Interviewer: What surface does this nanobody cover?

Designer: A patch of strands, loops and helix on a NUDIX hydrolase from an Acidimicrobiales bacterium, mixing tyrosines with charged and aliphatic side chains. All structures and effects on binding here are computed, not measured.

Interviewer: The target sequence is: MDRAAGGVVCHDGAVLVVHRPRYDDWSLPKGHLNRGESWEEAALREVREETGVRCAITSAPYPVSYLIASGVPKLVLFYAMAPTKVPKRLAGDPSEVDEVAWWDIADAVRALSYETEREACAALTISHLRRRSSAAS

The starting nanobody, numbered sequentially along its chain, is: EVQLVESGGGLVQAGGSLRLSCAASGSIFRLPNSRWYRQAPGKQRELVASIRNDGSTKYVDSVKGRFTISRDNAENTLYLQMNSLKPEDTAVYYCWDVGAYGFGEDYWGQGTQVTVSS

In silico complex, binder last:
């Protein structure tokens, strides 16, 4: 099984997103688990490596599963996260990420390049919004 | 399973035109970023043109003004209109798509030959 983890990092009504020049896309920070690494450790590490932001996990995982082209099953776990410190400058690994940005939640849900990541963002920010403000009822 | 199938290649005289098509088989496949590549004999595969789902496009300098990439999301089809063809455009042309999941699952067609004679 191919295993990866990432984060939906929320701060002040915005979500942390990355641009990957190889695919010319906007996506959530994520990557593969290292040998011996827990899912949560991988998610936090990948967010820090790709964005420079250190975070704490605030949710249960949101799973995305599918078969990759080789027929191997892949499982990606996304976690809601809050920054523990927001750096003055956002910086990713330049070999993989050339831009890091905060997008308003609505923009991320609409405009992230992949439907599964738009769905993960929507699911994990709804829980966040219920805790921080009254939603329209 | 998703397959990309190119068509529209062939033999054409210099100055002529061809329109390449790339259809995705199976379920509707969202094409967040789609590209045409080409590979001439003995050369590395090179990017020719790309189109993003916001409609923005990029072209290698050697084809600017002559080639136009477009796509029809309703028909799940990518196109390359090639005008003013030159012998240097002779290559196997491949379509490419990043896939729906954002983890670098590249999908390649098998290619269509374009041969431009002088």

What does F103Q do?

Designer: It is predicted to bind worse. In CDR3, binder Phe103 rests against target strand residues Ala4, Lys30, Lys74 and Val76. With the smaller, polar glutamine, the binder has no reliable placement, so the ring may matter in this background.

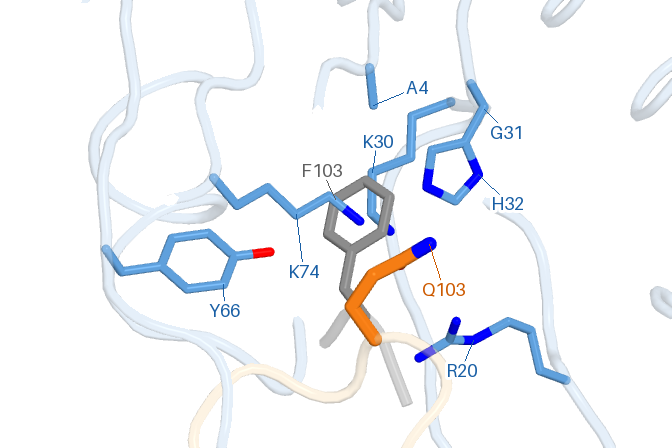
F103Q near target Lys30 and Lys74, with the old side chain gray, the new one orange and target residues blue. Only one of the repeated predictions is pictured each time, with dashes for its possible hydrogen bonds; the text follows the consensus of the predictions, so the two can differ.

Interviewer: And Y101M+F103E?

Designer: Predicted binding is worse. This removes the same ring plus binder Tyr101, which lies against target Tyr66 and Thr116. The pose becomes uncertain, and the mutations' effects cannot be separated.

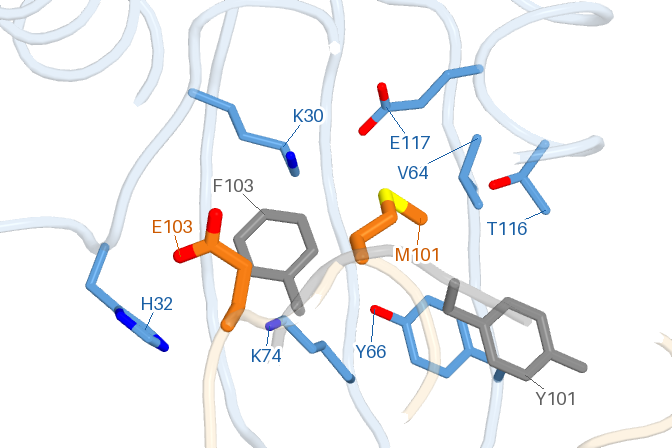
Y101M+F103E near target Lys30, Tyr66, Lys74 and Thr116.

Interviewer: What about A100P?

Designer: It is predicted to bind better and becomes the reference, the design that subsequent mutations build on. Binder Ala100 grazes target Tyr114; proline also brushes Thr116, and binder Glu105 gains a salt bridge to target Lys74. Proline may help by stiffening CDR3 in a suitable shape.

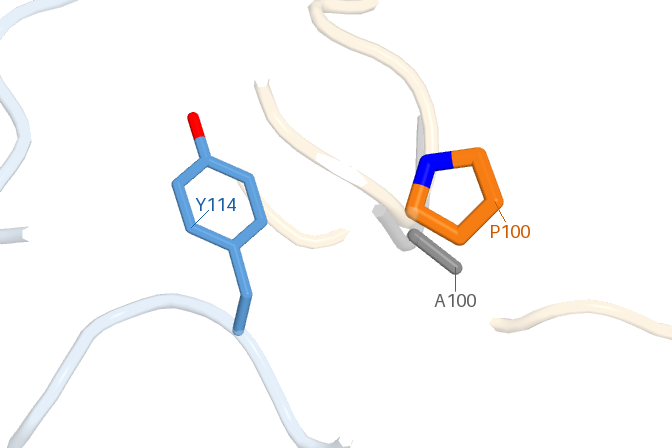
A100P beside target Tyr114.

Interviewer: How does K58D+F103Q fare?

Designer: The pair is predicted to bind better, and both are kept. CDR2 position 58 loses its salt bridge to target Asp24, while binder Gln103 retains target Lys30, Lys74 and Val76 but not Ala4. These contacts don't explain the gain. F103Q hurt earlier, so its effect may depend on binder Pro100 or Asp58.

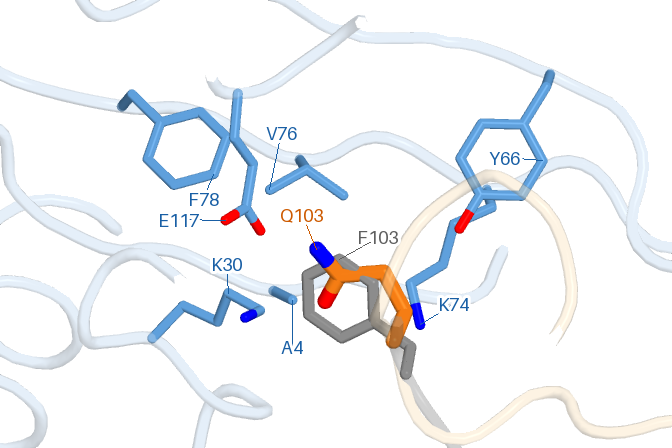
F103Q among target Lys30, Lys74 and Val76.

Interviewer: What happens with P32F?

Designer: It is predicted to bind far worse. In CDR1, Pro32 sits against target loop residues Ser113 and Tyr114. With phenylalanine no dependable pose emerges, perhaps because this reference cannot accommodate the bulk.

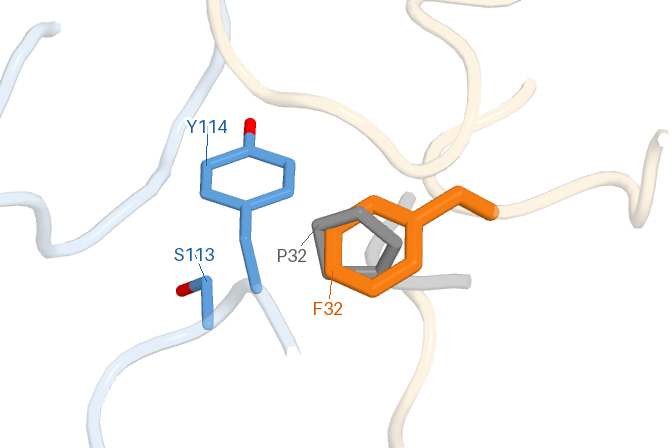
P32F beside target Ser113 and Tyr114.

Interviewer: And F29I+P32F+D106E?

Designer: This trial is predicted to bind better and becomes the reference. Binder Ile29 meets target Ala69, where Phe29 had no steady contact, and binder Phe32 leans on target Tyr114. In CDR3, the longer Glu106 keeps the salt bridge to target Arg22 and adds packing and a hydrogen bond with Tyr23.

Binder Val2, Ile28 and Tyr107 also engage target Ala69. Binder Asn33 loses its hydrogen bond to target Tyr23, while binder Glu105 escapes the like charge of target Asp2. F29I, D106E or both apparently make Phe32 acceptable.

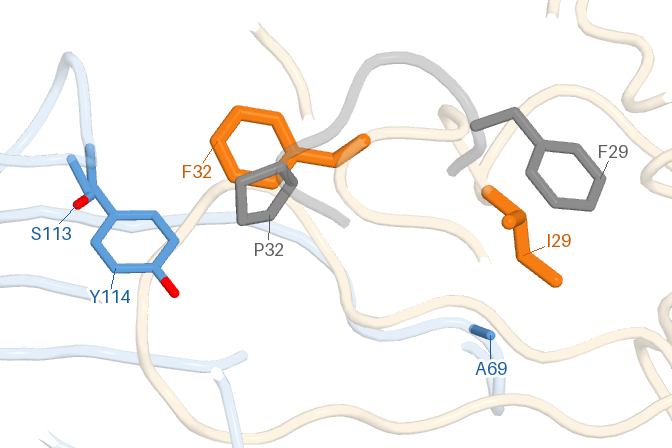
P32F and F29I near target Ala69, Ser113 and Tyr114, with the old binder laid onto the new pose.

Interviewer: What does P100D do?

Designer: Predicted binding is far worse. Binder Pro100 only brushes target Tyr114, yet aspartate leaves the pose unresolved. Lost rigidity or an ill-placed charge could be responsible.

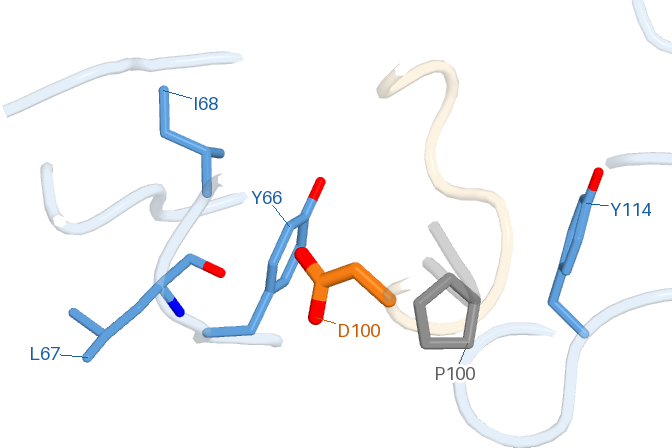
P100D near target Tyr66, Ile68 and Tyr114.

Interviewer: And R52L+P100K?

Designer: That pair is predicted to bind far worse, with no trustworthy placement. Leucine cannot form the salt bridge from CDR2 Arg52 to target Asp24, and lysine lacks proline's backbone constraint. Either loss could matter.

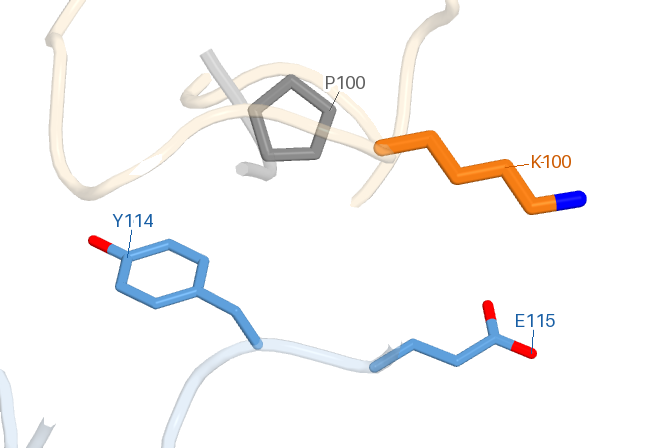
P100K beside target Tyr114 and Glu115.

Interviewer: How about I28L+G104L?

Designer: It is predicted to bind far worse. Binder Leu28 keeps target Ala69 and adds Leu67. Binder Gly104 skims target Tyr23, whereas leucine there presses against target Lys30 and Lys74. Meanwhile binder Gln103 loses target Val76, and binder Val2 loses target Ala69. The added packing may displace a better arrangement.

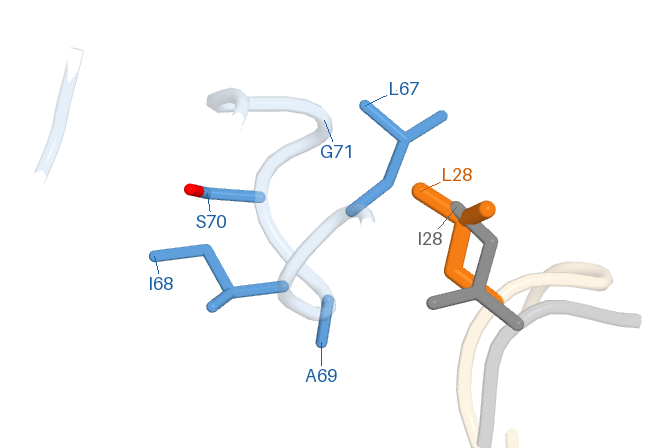
I28L near target Leu67, Ile68 and Ala69.

Interviewer: What comes of N33K?

Designer: Predicted binding is about the same, so the reference stands. Binder Asn33 only grazes target Tyr23, while lysine hydrogen-bonds to the target backbone at Tyr23 and Asp24. Binder Val2 loses target Ala69, possibly offsetting that gain.

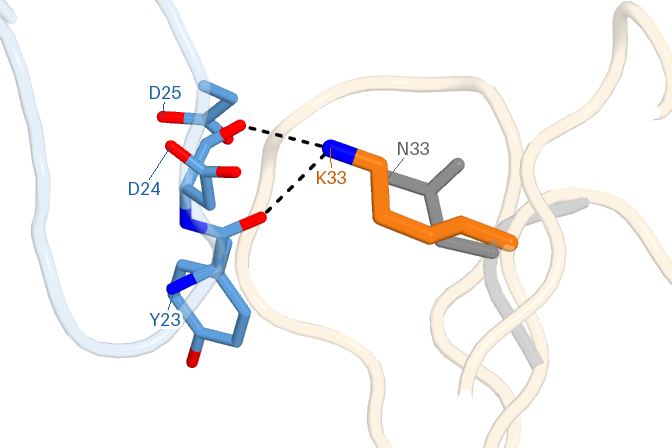
N33K beside target Tyr23, Asp24 and Asp25.

Interviewer: And G104F+Y107I?

Designer: The variant is predicted to bind far worse, and its placement is unclear. It puts a ring at binder Gly104, near target Tyr23, and removes binder Tyr107, which contacts target Ala69 and hydrogen-bonds to its backbone. Crowding and lost bonding are both plausible causes.

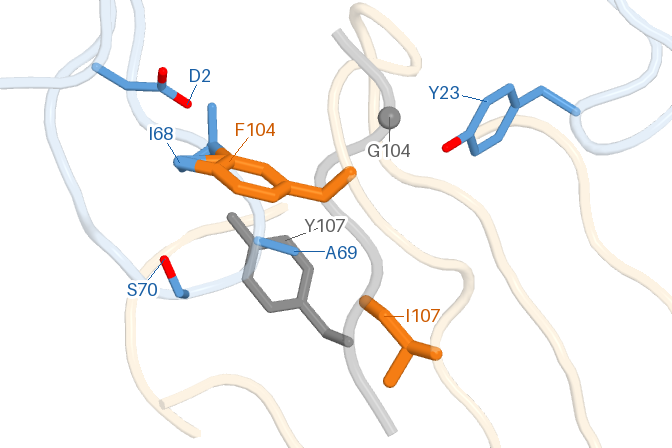
G104F+Y107I near target Tyr23, Ile68 and Ala69.

Interviewer: What about I29P+Y101H?

Designer: Binding is predicted to be worse. Binder Pro29 scarcely reaches target Ala69, and binder Ile28 loses it. Binder His101 keeps target Tyr66 but not Thr116, and binder Glu105 loses its salt bridge to target Lys74. Both replacements have less reach, which may loosen both loops' hold.

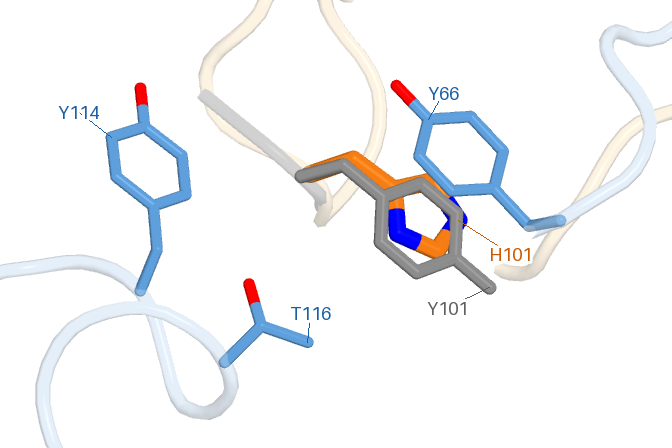
Y101H near target Tyr66, Tyr114 and Thr116.

Interviewer: How does R35E+G102S do?

Designer: It is predicted to bind far worse, without a settled pose. Binder Arg35 donates a hydrogen bond to the backbone of target Arg22, which glutamate's side chain cannot do. Binder Gly102 bonds through its backbone to target Arg20 and Lys30, a geometry serine might disturb.

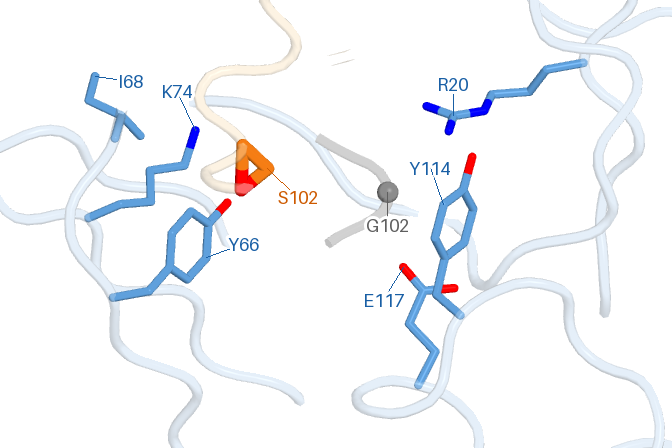
G102S near target Arg20, Tyr66 and Glu117, with the variant laid onto the earlier design's pose.

Interviewer: And I28L+R35N?

Designer: Far worse binding is predicted. Neither new residue holds a steady contact. Binder Val2 and Ile29 leave target Ala69, and binder Arg52 loses its salt bridge to target Asp24. Binder Gln3 and Ser27 instead meet target Ala69 and Leu67, respectively, suggesting that the nanobody shifts.

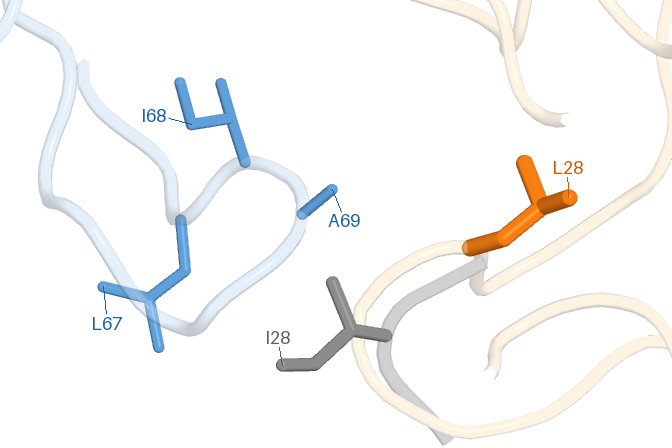
I28L beside target Leu67, Ile68 and Ala69.

Interviewer: What does P100R+Y101V give?

Designer: A design predicted to bind far worse, with no convincing placement. CDR3 loses both its proline near target Tyr114 and its ring against target Tyr66 and Thr116, so shape and packing may suffer together.

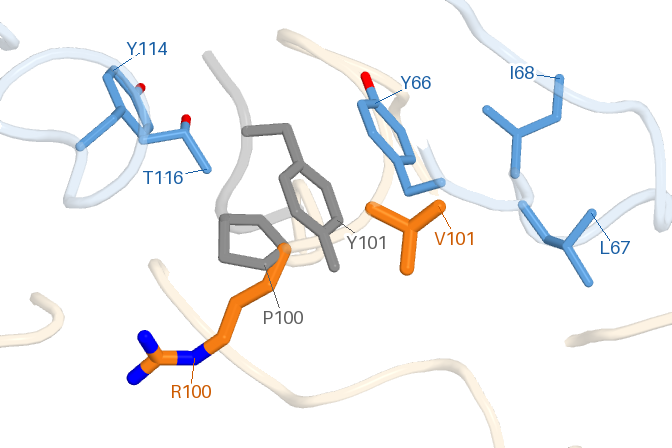
P100R+Y101V near target Tyr66, Tyr114 and Thr116, with the variant laid onto the earlier design's pose.

Interviewer: And Q103D?

Designer: It is predicted to bind far worse. Binder Gln103 spans target Lys30, Lys74 and Val76; aspartate retains only Lys74. Binder Glu105 also loses target Tyr66, and binder Ile29 loses target Ala69. An acid looks attractive beside lysines, but aspartate may be too short, or too costly to shield from water.

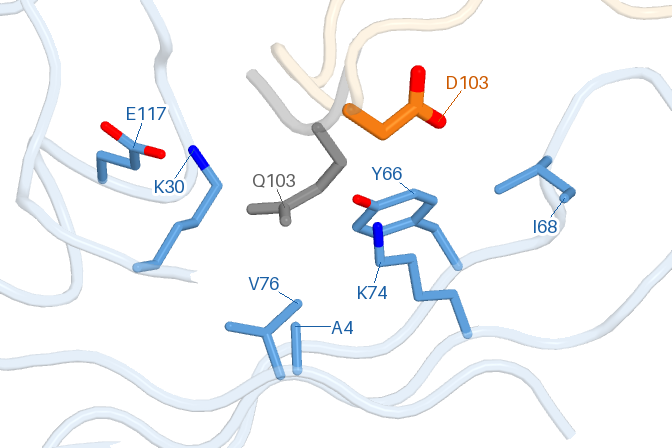
Q103D among target Lys30, Tyr66, Lys74 and Val76.

Interviewer: Which design is best overall?

Designer: The one carrying F29I+P32F+K58D+A100P+F103Q+D106E. It is predicted to bind far better than the start, with a confidently modelled interface.

Its sequence is: EVQLVESGGGLVQAGGSLRLSCAASGSIIRLFNSRWYRQAPGKQRELVASIRNDGSTDYVDSVKGRFTISRDNAENTLYLQMNSLKPEDTAVYYCWDVGPYGQGEEYWGQGTQVTVSS

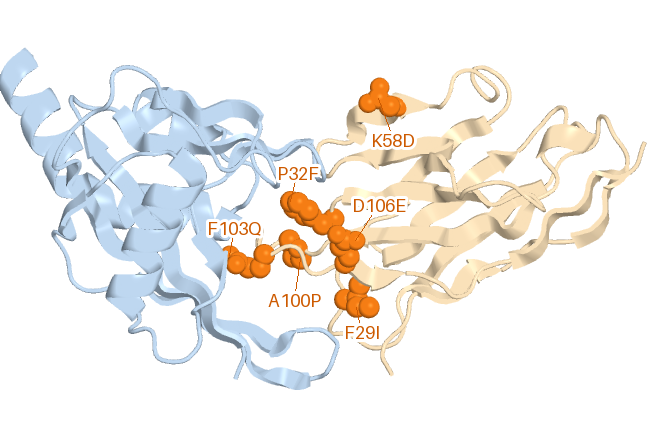
The final complex, with the target pale blue, the binder pale orange and side chains that differ from the start as orange spheres.

Interviewer: What does this target want from a binder?

Designer: The predictions favor a CDR3 with proline at 100, tyrosine at 101 against target Tyr66 and Thr116, and glycines at 102 and 104. In this background, neutral Gln103 suits the target's strands, while binder Glu105 and Glu106 pair with target Lys74 and Arg22.

Binder Trp96 and Val98 provide hydrophobic cover for target Tyr23, and binder Arg35 and Arg52 hold the target's Arg22 backbone and Asp24. Binder Val2, Ile28, Ile29 and Tyr107 surround target Ala69. Binder Phe32 meets target Tyr114 but is favored only with its accompanying mutations.

The predictions disfavor aspartate at binder positions 100 and 103. They also argue against positive charge at 100, smaller residues at 101, bulk at 104 and replacing either arginine, though that evidence comes only from combined mutations.